# Mutations in a nanobody against a bacterial DUF5615 domain-containing protein

Target, a bacterial DUF5615 domain-containing protein: MRIKLDENLGARGAVILRAGGCDVATVVEEDVCSASDEALIAVCRAEGRTLVSLDKDFTSILRFPPARYTGIVVLRLREPVRLEAIENALHRFLAASTATNLAGKLWIIDAHRIREFEGPESQ

Starting nanobody, numbered sequentially along the chain: QVQLQESGGGLVQAGSSLRLACAATGSISSNFAAGWYRQAPGKQRGMVAIIYSNGNAAYADSVKGRFTISRDNAKNTVYLQMNSLKPEDTATYYCHAEEVRRRGGDLDFPDYWGQGTQVTVSS

Predicted complex (target, then binder):
């Protein structure tokens, strides 16, 4: 699975995802850290990458209809966000994604489950 | 009902090897991640190794190169080969398994823990 990892998830997140078999590009490595949300997700679409982010704005299906993208994953973690919570959520993401194509889907991952949305225009 | 049974713990000298096994019984799906966690007295439980349903594995930095996780899907059993054991590896080792289940539009992660097996490494 090809991933774009948001800056807030750090180098540890990239290590975990790569060990789980993902092709990871980070916003730090691509020098897009200051980009707007719209610019970042446009880069993800152009590169055919699933976005993995802590930014809850990406859960807006009106701004970011899931059908337009290669997958949107938002980690909805309790603040203050601790490193172990990020690591646990990423391990859960890897476990779930081995059997699931995320193209056109939004995943909201919390401590208990993944909620899956496809948006209103599954085209 | 899924039950996890650990075996293979014991008291060994530093530099020795041990192999832990975790057998899952009951109605567990083939789409599960499994792993080993350990807890020394007075410390929080920490991840040692995780193996995903696709066979990819992740390790804690403290055990990389010394420990190898593997799985035998025919026996629903997960193994931890522990080489070059150090006194710092002394802990109770817990098996953990996490299924990925679709429930309507959501993914659930029913999880299961073994009761633990003691590993003691003497200097």
């Amino acid at each position: 699975m090809r991933i774009k990892l948001d800056e807030n998830l750090g180098a540890r997140g990239a290590v975990i995802l790569r060990a789980g078999g993902c092709d990871v590009a980070t916003v730090v490595e691509e020098d897009v850290c200051s980009a707007s949300d719209e610019a970042l997700i446009a880069v993800c679409r152009a590169e055919g990458r699933t976005l993995v982010s802590l930014d809850k704005d990406f859960t807006s299906i009106l701004r970011f209809p899931p059908a337009r993208y290669t997958g949107i994953v938002v980690l909805r973690l309790r603040e203050p966000v601790r490193l172990e919570a990020i690591e646990n959520a990423l391990h859960r993401f890897l476990a779930a994604s081995t059997a699931t194509n995320l193209a056109g889907k939004l995943w909201i991952i919390d401590a208990h489950r993944i909620r899956e949305f496809e948006g209103p225009e599954s085209q | 009902q899924v039950q996890l049974q650990e075996s293979g713990g014991g008291l060994v000298q530093a530099g020795s090897s041990l192999r832990l096994a975790c057998a899952a019984t009951g109605s567990i799906s083939s789409n599960f991640a499994a792993g080993w966690y350990r807890q020394a007295p007075g410390k929080q439980r920490g991840m040692v190794a995780i193996i995903y349903s696709n066979g990819n594995a992740a390790y804690a930095d403290s055990v990389k190169g010394r420990f190898t996780i593997s799985r035998d899907n025919a026996k629903n059993t997960v193994y931890l080969q522990m080489n070059s054991l150090k006194p710092e590896d002394t802990a109770t080792y817990y098996c953990h398994a996490e299924e990925v289940r679709r429930r309507g539009g959501d993914l659930d992660f029913p999880d299961y823990w073994g009761q633990g097996t003691q590993v003691t490494v003497s200097s």

All structures and effects on binding described here were computed, and none has been tested by experiment.

## Step 1: Val100 to Leu

Changing Val100 to Leu in the binder's CDR3 was predicted to weaken binding. Valine had rested against Ala95 and Ala96 on a target helix, whereas the leucine variant could not be placed on the target with confidence. Alanines leave the helix backbone close to the surface, so there may have been little room for a longer side chain. The starting design remained the parent sequence.

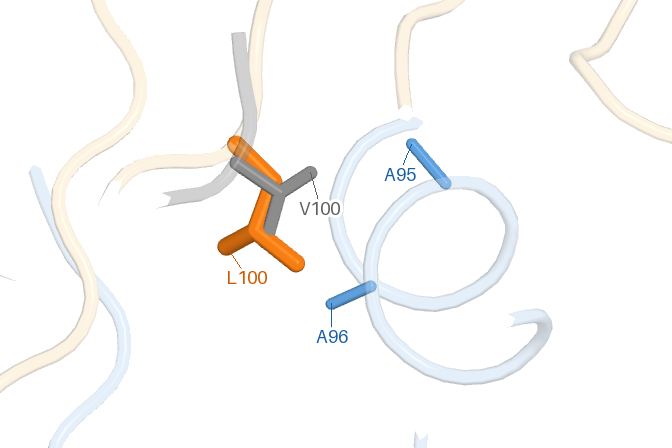
Val100 to Leu beside target Ala95 and Ala96, with the old side chain in gray, the new one in orange and target residues in blue. The close-ups each come from a single predicted structure, whose polar contacts are dashed; a bond that most other predictions lack is treated as absent in the text.

## Step 2: Pro110 to Tyr

With CDR3 Pro110 mutated to Tyr, predicted binding was stronger. Neither residue touched the target consistently, but the surrounding contacts shifted. Binder Phe109 gained packing against target His112, and binder Asp111 formed a salt bridge with target Arg92. Meanwhile, binder Val100 and Phe109 lost contact with target Ala95 and Ala96, respectively. Proline restricts the backbone, so its removal may have let the loop settle differently. Tyr110 entered the parent sequence.

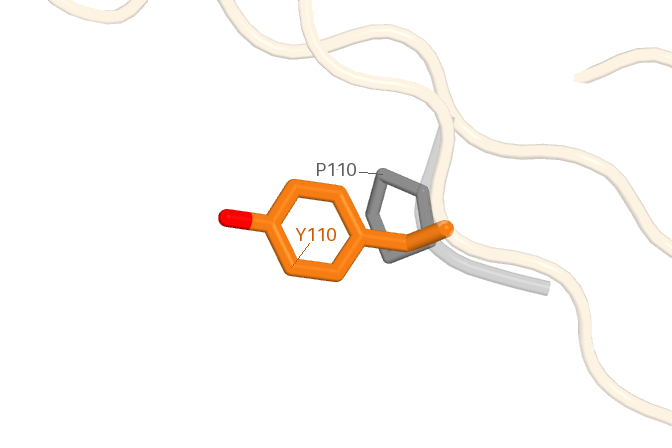
Pro110 to Tyr, with no target residue near enough to be drawn.

## Step 3: Phe109 to Lys

Replacing CDR3 Phe109 with Lys was predicted to weaken binding greatly. The phenyl ring had packed among target Arg92, His112, Arg113 and Ile114, linking a helix to the region around a strand. With lysine, no reliable binding position emerged. A flexible, positively charged chain was probably a poor substitute for a broad nonpolar ring, especially between arginines. Phe109 was retained.

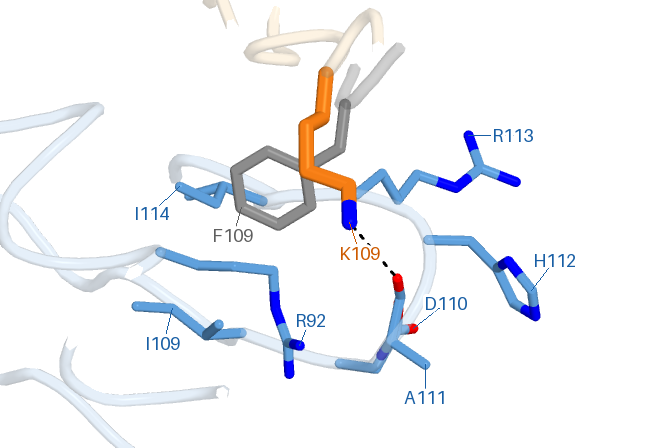
Phe109 to Lys, shown with target Arg92 and the stretch from Ile109 to Ile114.

## Step 4: Asn56 to Ser

The mutation of Asn56 to Ser in CDR2 left predicted binding about the same. Asparagine had lain against target Gly20 and formed a hydrogen bond to its backbone. The shorter serine kept the packing but lost the bond, which therefore seemed to contribute little, perhaps because water could satisfy the same backbone group. The parent sequence kept Asn56.

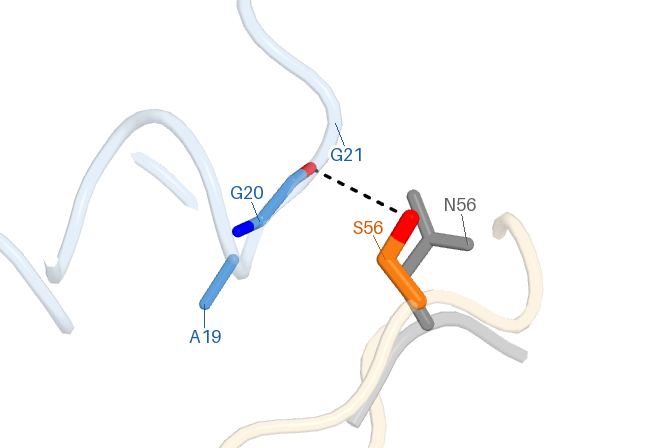
Asn56 to Ser next to target Ala19, Gly20 and Gly21.

## Step 5: Phe109 to His

A variant with CDR3 Phe109 changed to His came out far behind in the prediction. In place of phenylalanine's packing against target Arg92, His112, Arg113 and Ile114, the model offered no dependable arrangement of the complex. Histidine is also aromatic, but smaller and much more polar, which suggested that a flat ring alone was insufficient here. The mutation was discarded.

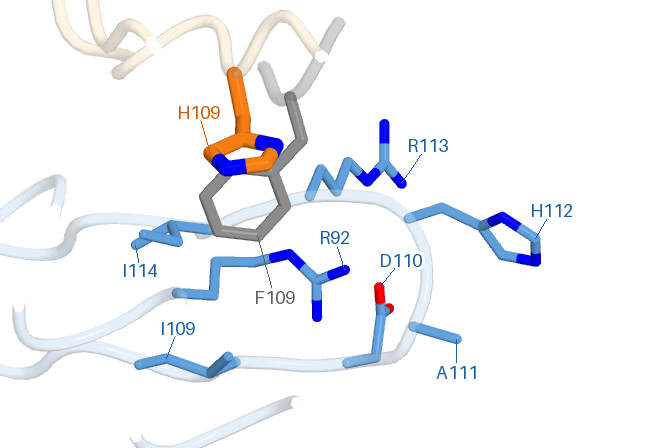
Phe109 to His among target Arg92, Ile109, Asp110, Ala111, His112, Arg113 and Ile114.

## Step 6: Asp108 to Gln and Phe109 to Asp

Together, the CDR3 mutations Asp108 to Gln and Phe109 to Asp were expected to hurt binding severely. In the parent sequence, Asp108 formed a salt bridge with target Arg113 while Phe109 packed beside it. The double mutant removed both the charge at 108 and the ring at 109, and its placement on the target was uncertain. Their effects could not be separated, although the result agreed with the earlier polar replacements of Phe109. Neither mutation was kept.

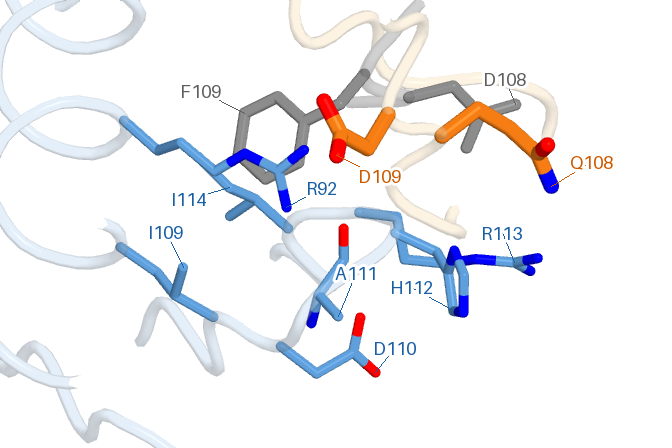
Phe109 to Asp and Asp108 to Gln, laid onto the earlier design's pose, with target Arg92 and Ile109 through Ile114.

## Step 7: Glu98 to Phe

Substituting Phe for Glu98 in CDR3 was predicted to strengthen binding greatly. Glutamate had packed against target Arg92 and formed a salt bridge with it. Phenylalanine gave up the charge pairing but lay against both Arg92 and Ala95, and binder Phe109 additionally reached target Ala111.

Arginine has a hydrocarbon stem and a flat head, both of which can support a ring. Covering this part of the helix was probably worth more than the salt bridge, particularly as binder Asp111 had offered Arg92 another acidic partner since step 2. Phe98 was carried forward.

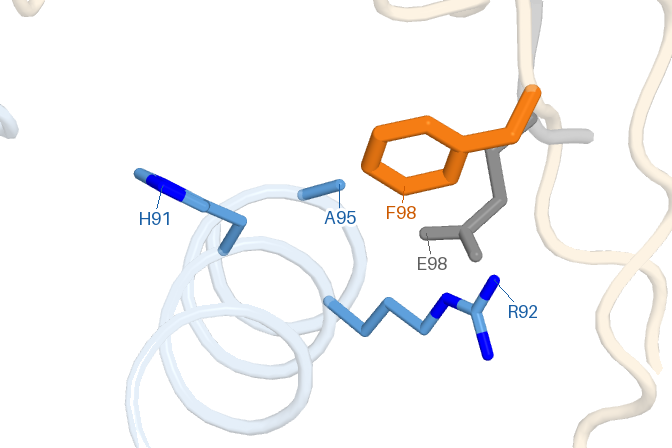
Glu98 to Phe against target His91, Arg92 and Ala95.

## Step 8: Asp106 to Ser

Predicted binding hardly changed when CDR3 Asp106 became Ser. In this parent sequence, the aspartate packed against target Arg113 and Arg115 without a steady salt bridge. Serine only grazed those arginines and Ile114. Since both charge and packing could be given up at little cost, this side chain appeared to carry little of the interface. Asp106 stayed.

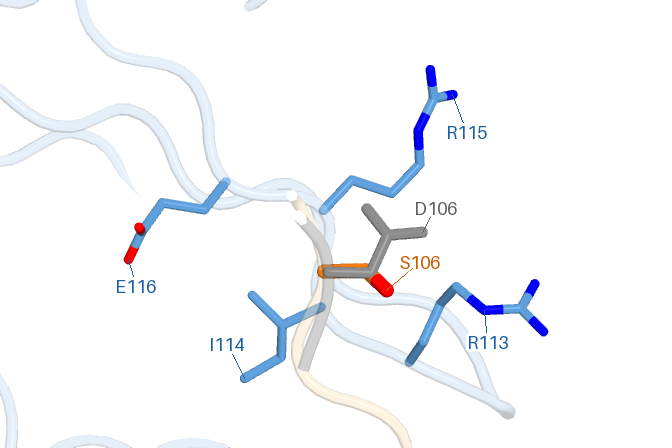
Asp106 to Ser alongside target Arg113, Ile114, Arg115 and Glu116.

## Step 9: Gly105 to Glu

Mutating CDR3 Gly105 to Glu had no appreciable effect on predicted binding. Both residues formed a backbone-to-backbone hydrogen bond with target Glu116. Such a bond needs no particular side chain, which may explain why even an added acid near Glu116 was tolerated. The parent sequence was unchanged.

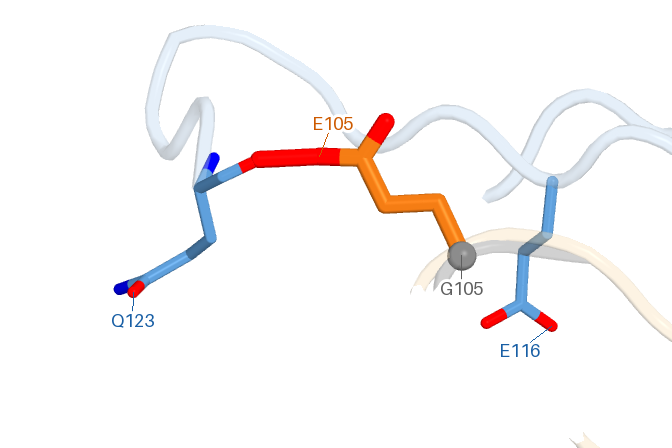
Gly105 to Glu with target Glu116 and Gln123.

## Step 10: Ala58 to Asp and Asp108 to Tyr

The combination of Ala58 to Asp in CDR2 and Asp108 to Tyr in CDR3 came out ahead in the prediction. Ala58 had only brushed target Ala19 and His91, whereas Asp58 packed against Ala19 and formed a salt bridge with target Arg12. Tyr108 exchanged the aspartate's salt bridge to target Arg113 for a hydrogen bond and packing with the same residue. Binder Asp106 took over the charge pairing with Arg113, and binder Gly105 lost its backbone bond to target Glu116.

Both changes were chemically plausible, with an acid meeting one arginine and a ring covering another, but the gain could not be assigned to either alone. Both joined the parent sequence.

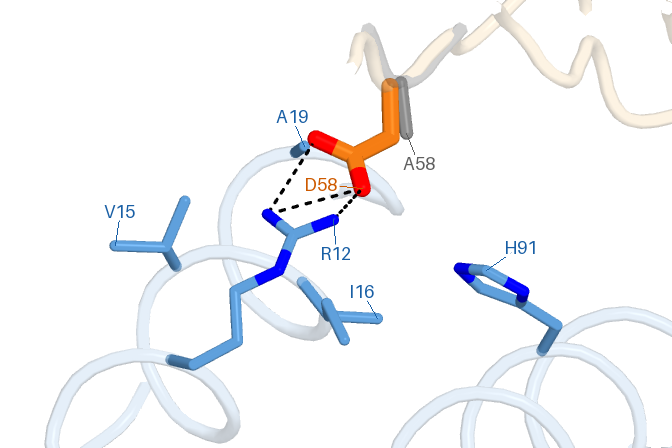
Ala58 to Asp with target Arg12, Val15, Ile16, Ala19 and His91.

## Step 11: Tyr52 to Leu

Exchanging CDR2 Tyr52 for Leu was expected to help binding. Tyrosine had packed against target His91, Leu94 and Ala95. Leucine kept the nonpolar contacts with Leu94 and Ala95 and no longer touched His91. Binder Asp58 then formed a hydrogen bond to His91 and lost its packing against target Ala19. The smaller side chain may have covered the hydrophobic patch adequately while freeing the histidine for a polar partner. Leu52 was adopted.

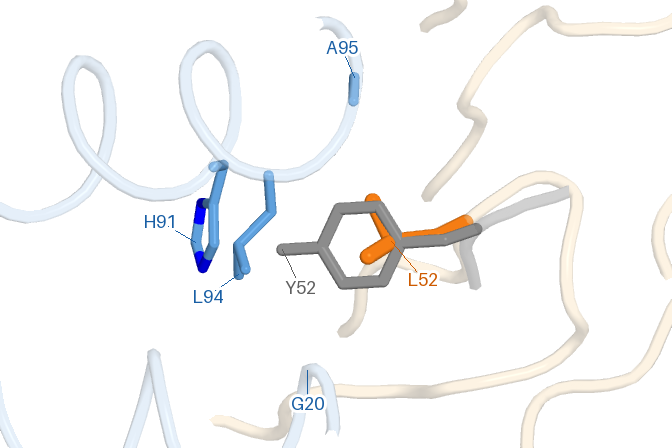
Tyr52 to Leu near target Gly20, His91, Leu94 and Ala95.

## Step 12: Asp106 to Glu

Lengthening CDR3 Asp106 to Glu left the variant about level with the parent sequence in the prediction. Both acids formed a salt bridge with target Arg113 and packed against Arg115. Glutamate added packing against Arg113 but lacked the aspartate's hydrogen bond to the backbone of target Glu116. As with serine earlier, the position seemed tolerant, and Asp106 was left in place.

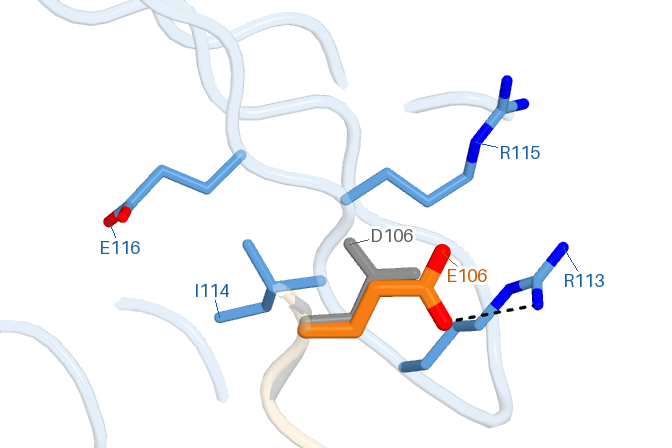
Asp106 to Glu beside the target strand from Arg113 to Glu116.

## Step 13: Gly105 to Arg

With Arg in place of CDR3 Gly105, predicted binding was essentially unchanged. By this stage the glycine made only slight contact with target Glu116. Arginine skimmed Glu116 and Phe117 without forming a salt bridge. Neither a negative nor a positive charge had mattered here, consistent with a side chain largely exposed to solvent. The parent sequence retained Gly105.

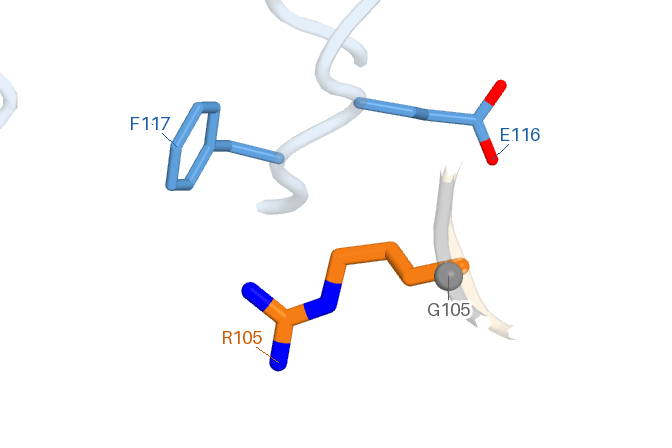
Gly105 to Arg near target Glu116 and Phe117.

## Step 14: Asp58 to Tyr and Tyr108 to Asp

Predicted binding was much weaker when Asp58 to Tyr in CDR2 was combined with Tyr108 to Asp in CDR3. Tyr58 packed against target Ile16 and His91, but made only a hydrogen bond to target Arg12 in place of the salt bridge, and lost the hydrogen bond to His91. Asp108 recovered its salt bridge with target Arg113 at the expense of the ring's packing, while binder Asp106 went from charge pairing with that arginine to simple contact. Binder Leu52 also lost touch with target Ala95.

The variant undid both substitutions of step 10, so it supported that pair without showing which member mattered more. Neither mutation was retained.

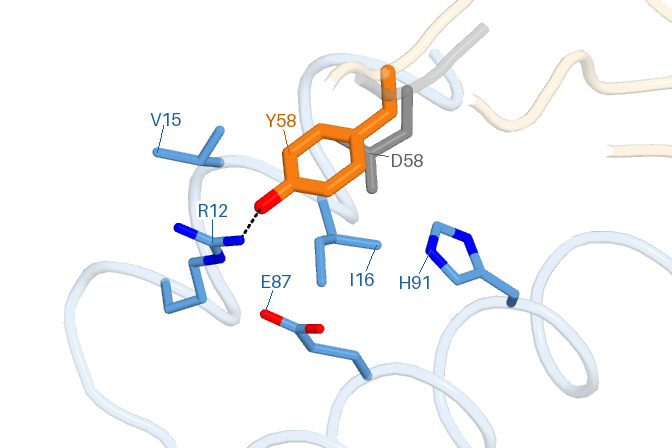
Asp58 to Tyr with target Arg12, Val15, Ile16, Glu87 and His91.

## Step 15: Tyr108 to Phe and Phe109 to Leu

The paired CDR3 mutations Tyr108 to Phe and Phe109 to Leu were predicted to weaken binding. Phe108 still packed against target Arg113 but, lacking a hydroxyl, lost the hydrogen bond. Leu109 preserved packing against target Arg92, His112 and Arg113 and the backbone bond with His112, but fell short of target Ile109, Ala111 and Ile114. Binder Phe98 gained contact with target His91.

The setback was milder than those involving polar residues at 109, as might be expected if leucine partly filled a nonpolar site. The lost hydroxyl could also have contributed. The parent sequence was kept.

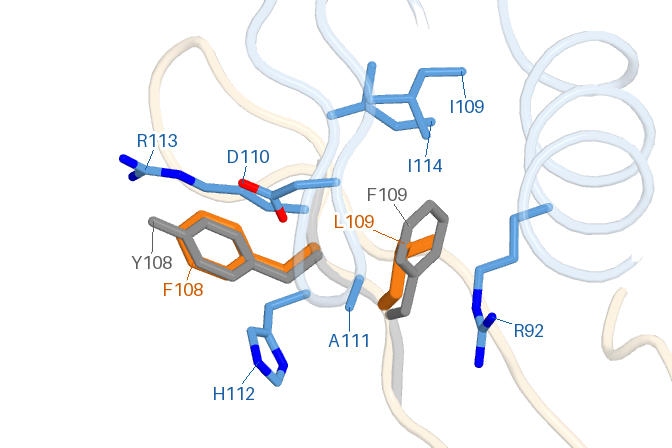
Phe109 to Leu and Tyr108 to Phe, with target Arg92 and Ile109 through Ile114.

## Final design and preferences of the target

The best design overall was the one reached in step 11: QVQLQESGGGLVQAGSSLRLACAATGSISSNFAAGWYRQAPGKQRGMVAIILSNGNADYADSVKGRFTISRDNAKNTVYLQMNSLKPEDTATYYCHAFEVRRRGGDLYFYDYWGQGTQVTVSS

It carried Tyr52 to Leu, Ala58 to Asp, Glu98 to Phe, Asp108 to Tyr and Pro110 to Tyr. Its interface was modeled with confidence, and its predicted binding was much stronger than that of the starting nanobody.

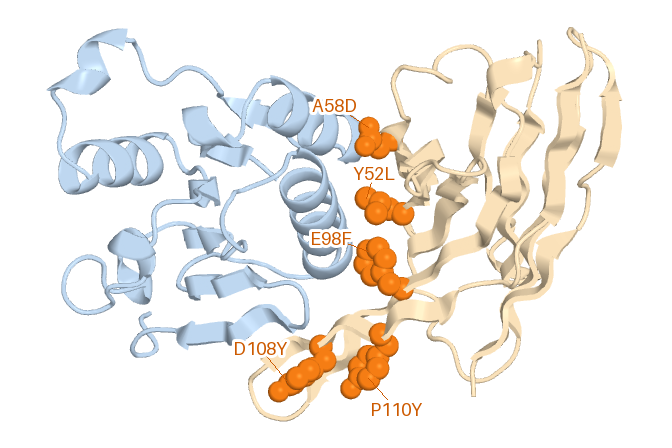
The whole final complex, with the target in pale blue, the binder in pale orange and side chains that differ from the start as orange spheres.

The predictions favored nonpolar coverage of the target helix from His91 to Ala96 and of the nearby strand around Ile114. In the binder, this meant Phe at 109 between the two, Phe at 98 over Arg92 and Ala95, Leu at 52 against Leu94 and Ala95, and the compact Val at 100. Binder Ile50 against His91 and Leu107 against Trp107 and Ile114 also packed at the interface but were never varied.

Around this core, the models favored an acid at binder position 58, facing target Arg12 and His91, together with Tyr at 108 on target Arg113. Tyr was preferred to Pro at 110, apparently through its effect on the loop. Binder positions 56, 105 and 106 were indifferent to the substitutions tried.

The changes to avoid, according to the predictions, were polar or charged residues at 109, the longer Leu at 100, Tyr58 combined with Asp108, and Phe108 combined with Leu109. Although the site was rich in arginine, acids were not always its best modeled partners, and the clearest gain came from replacing a salt-bridging glutamate with an aromatic ring.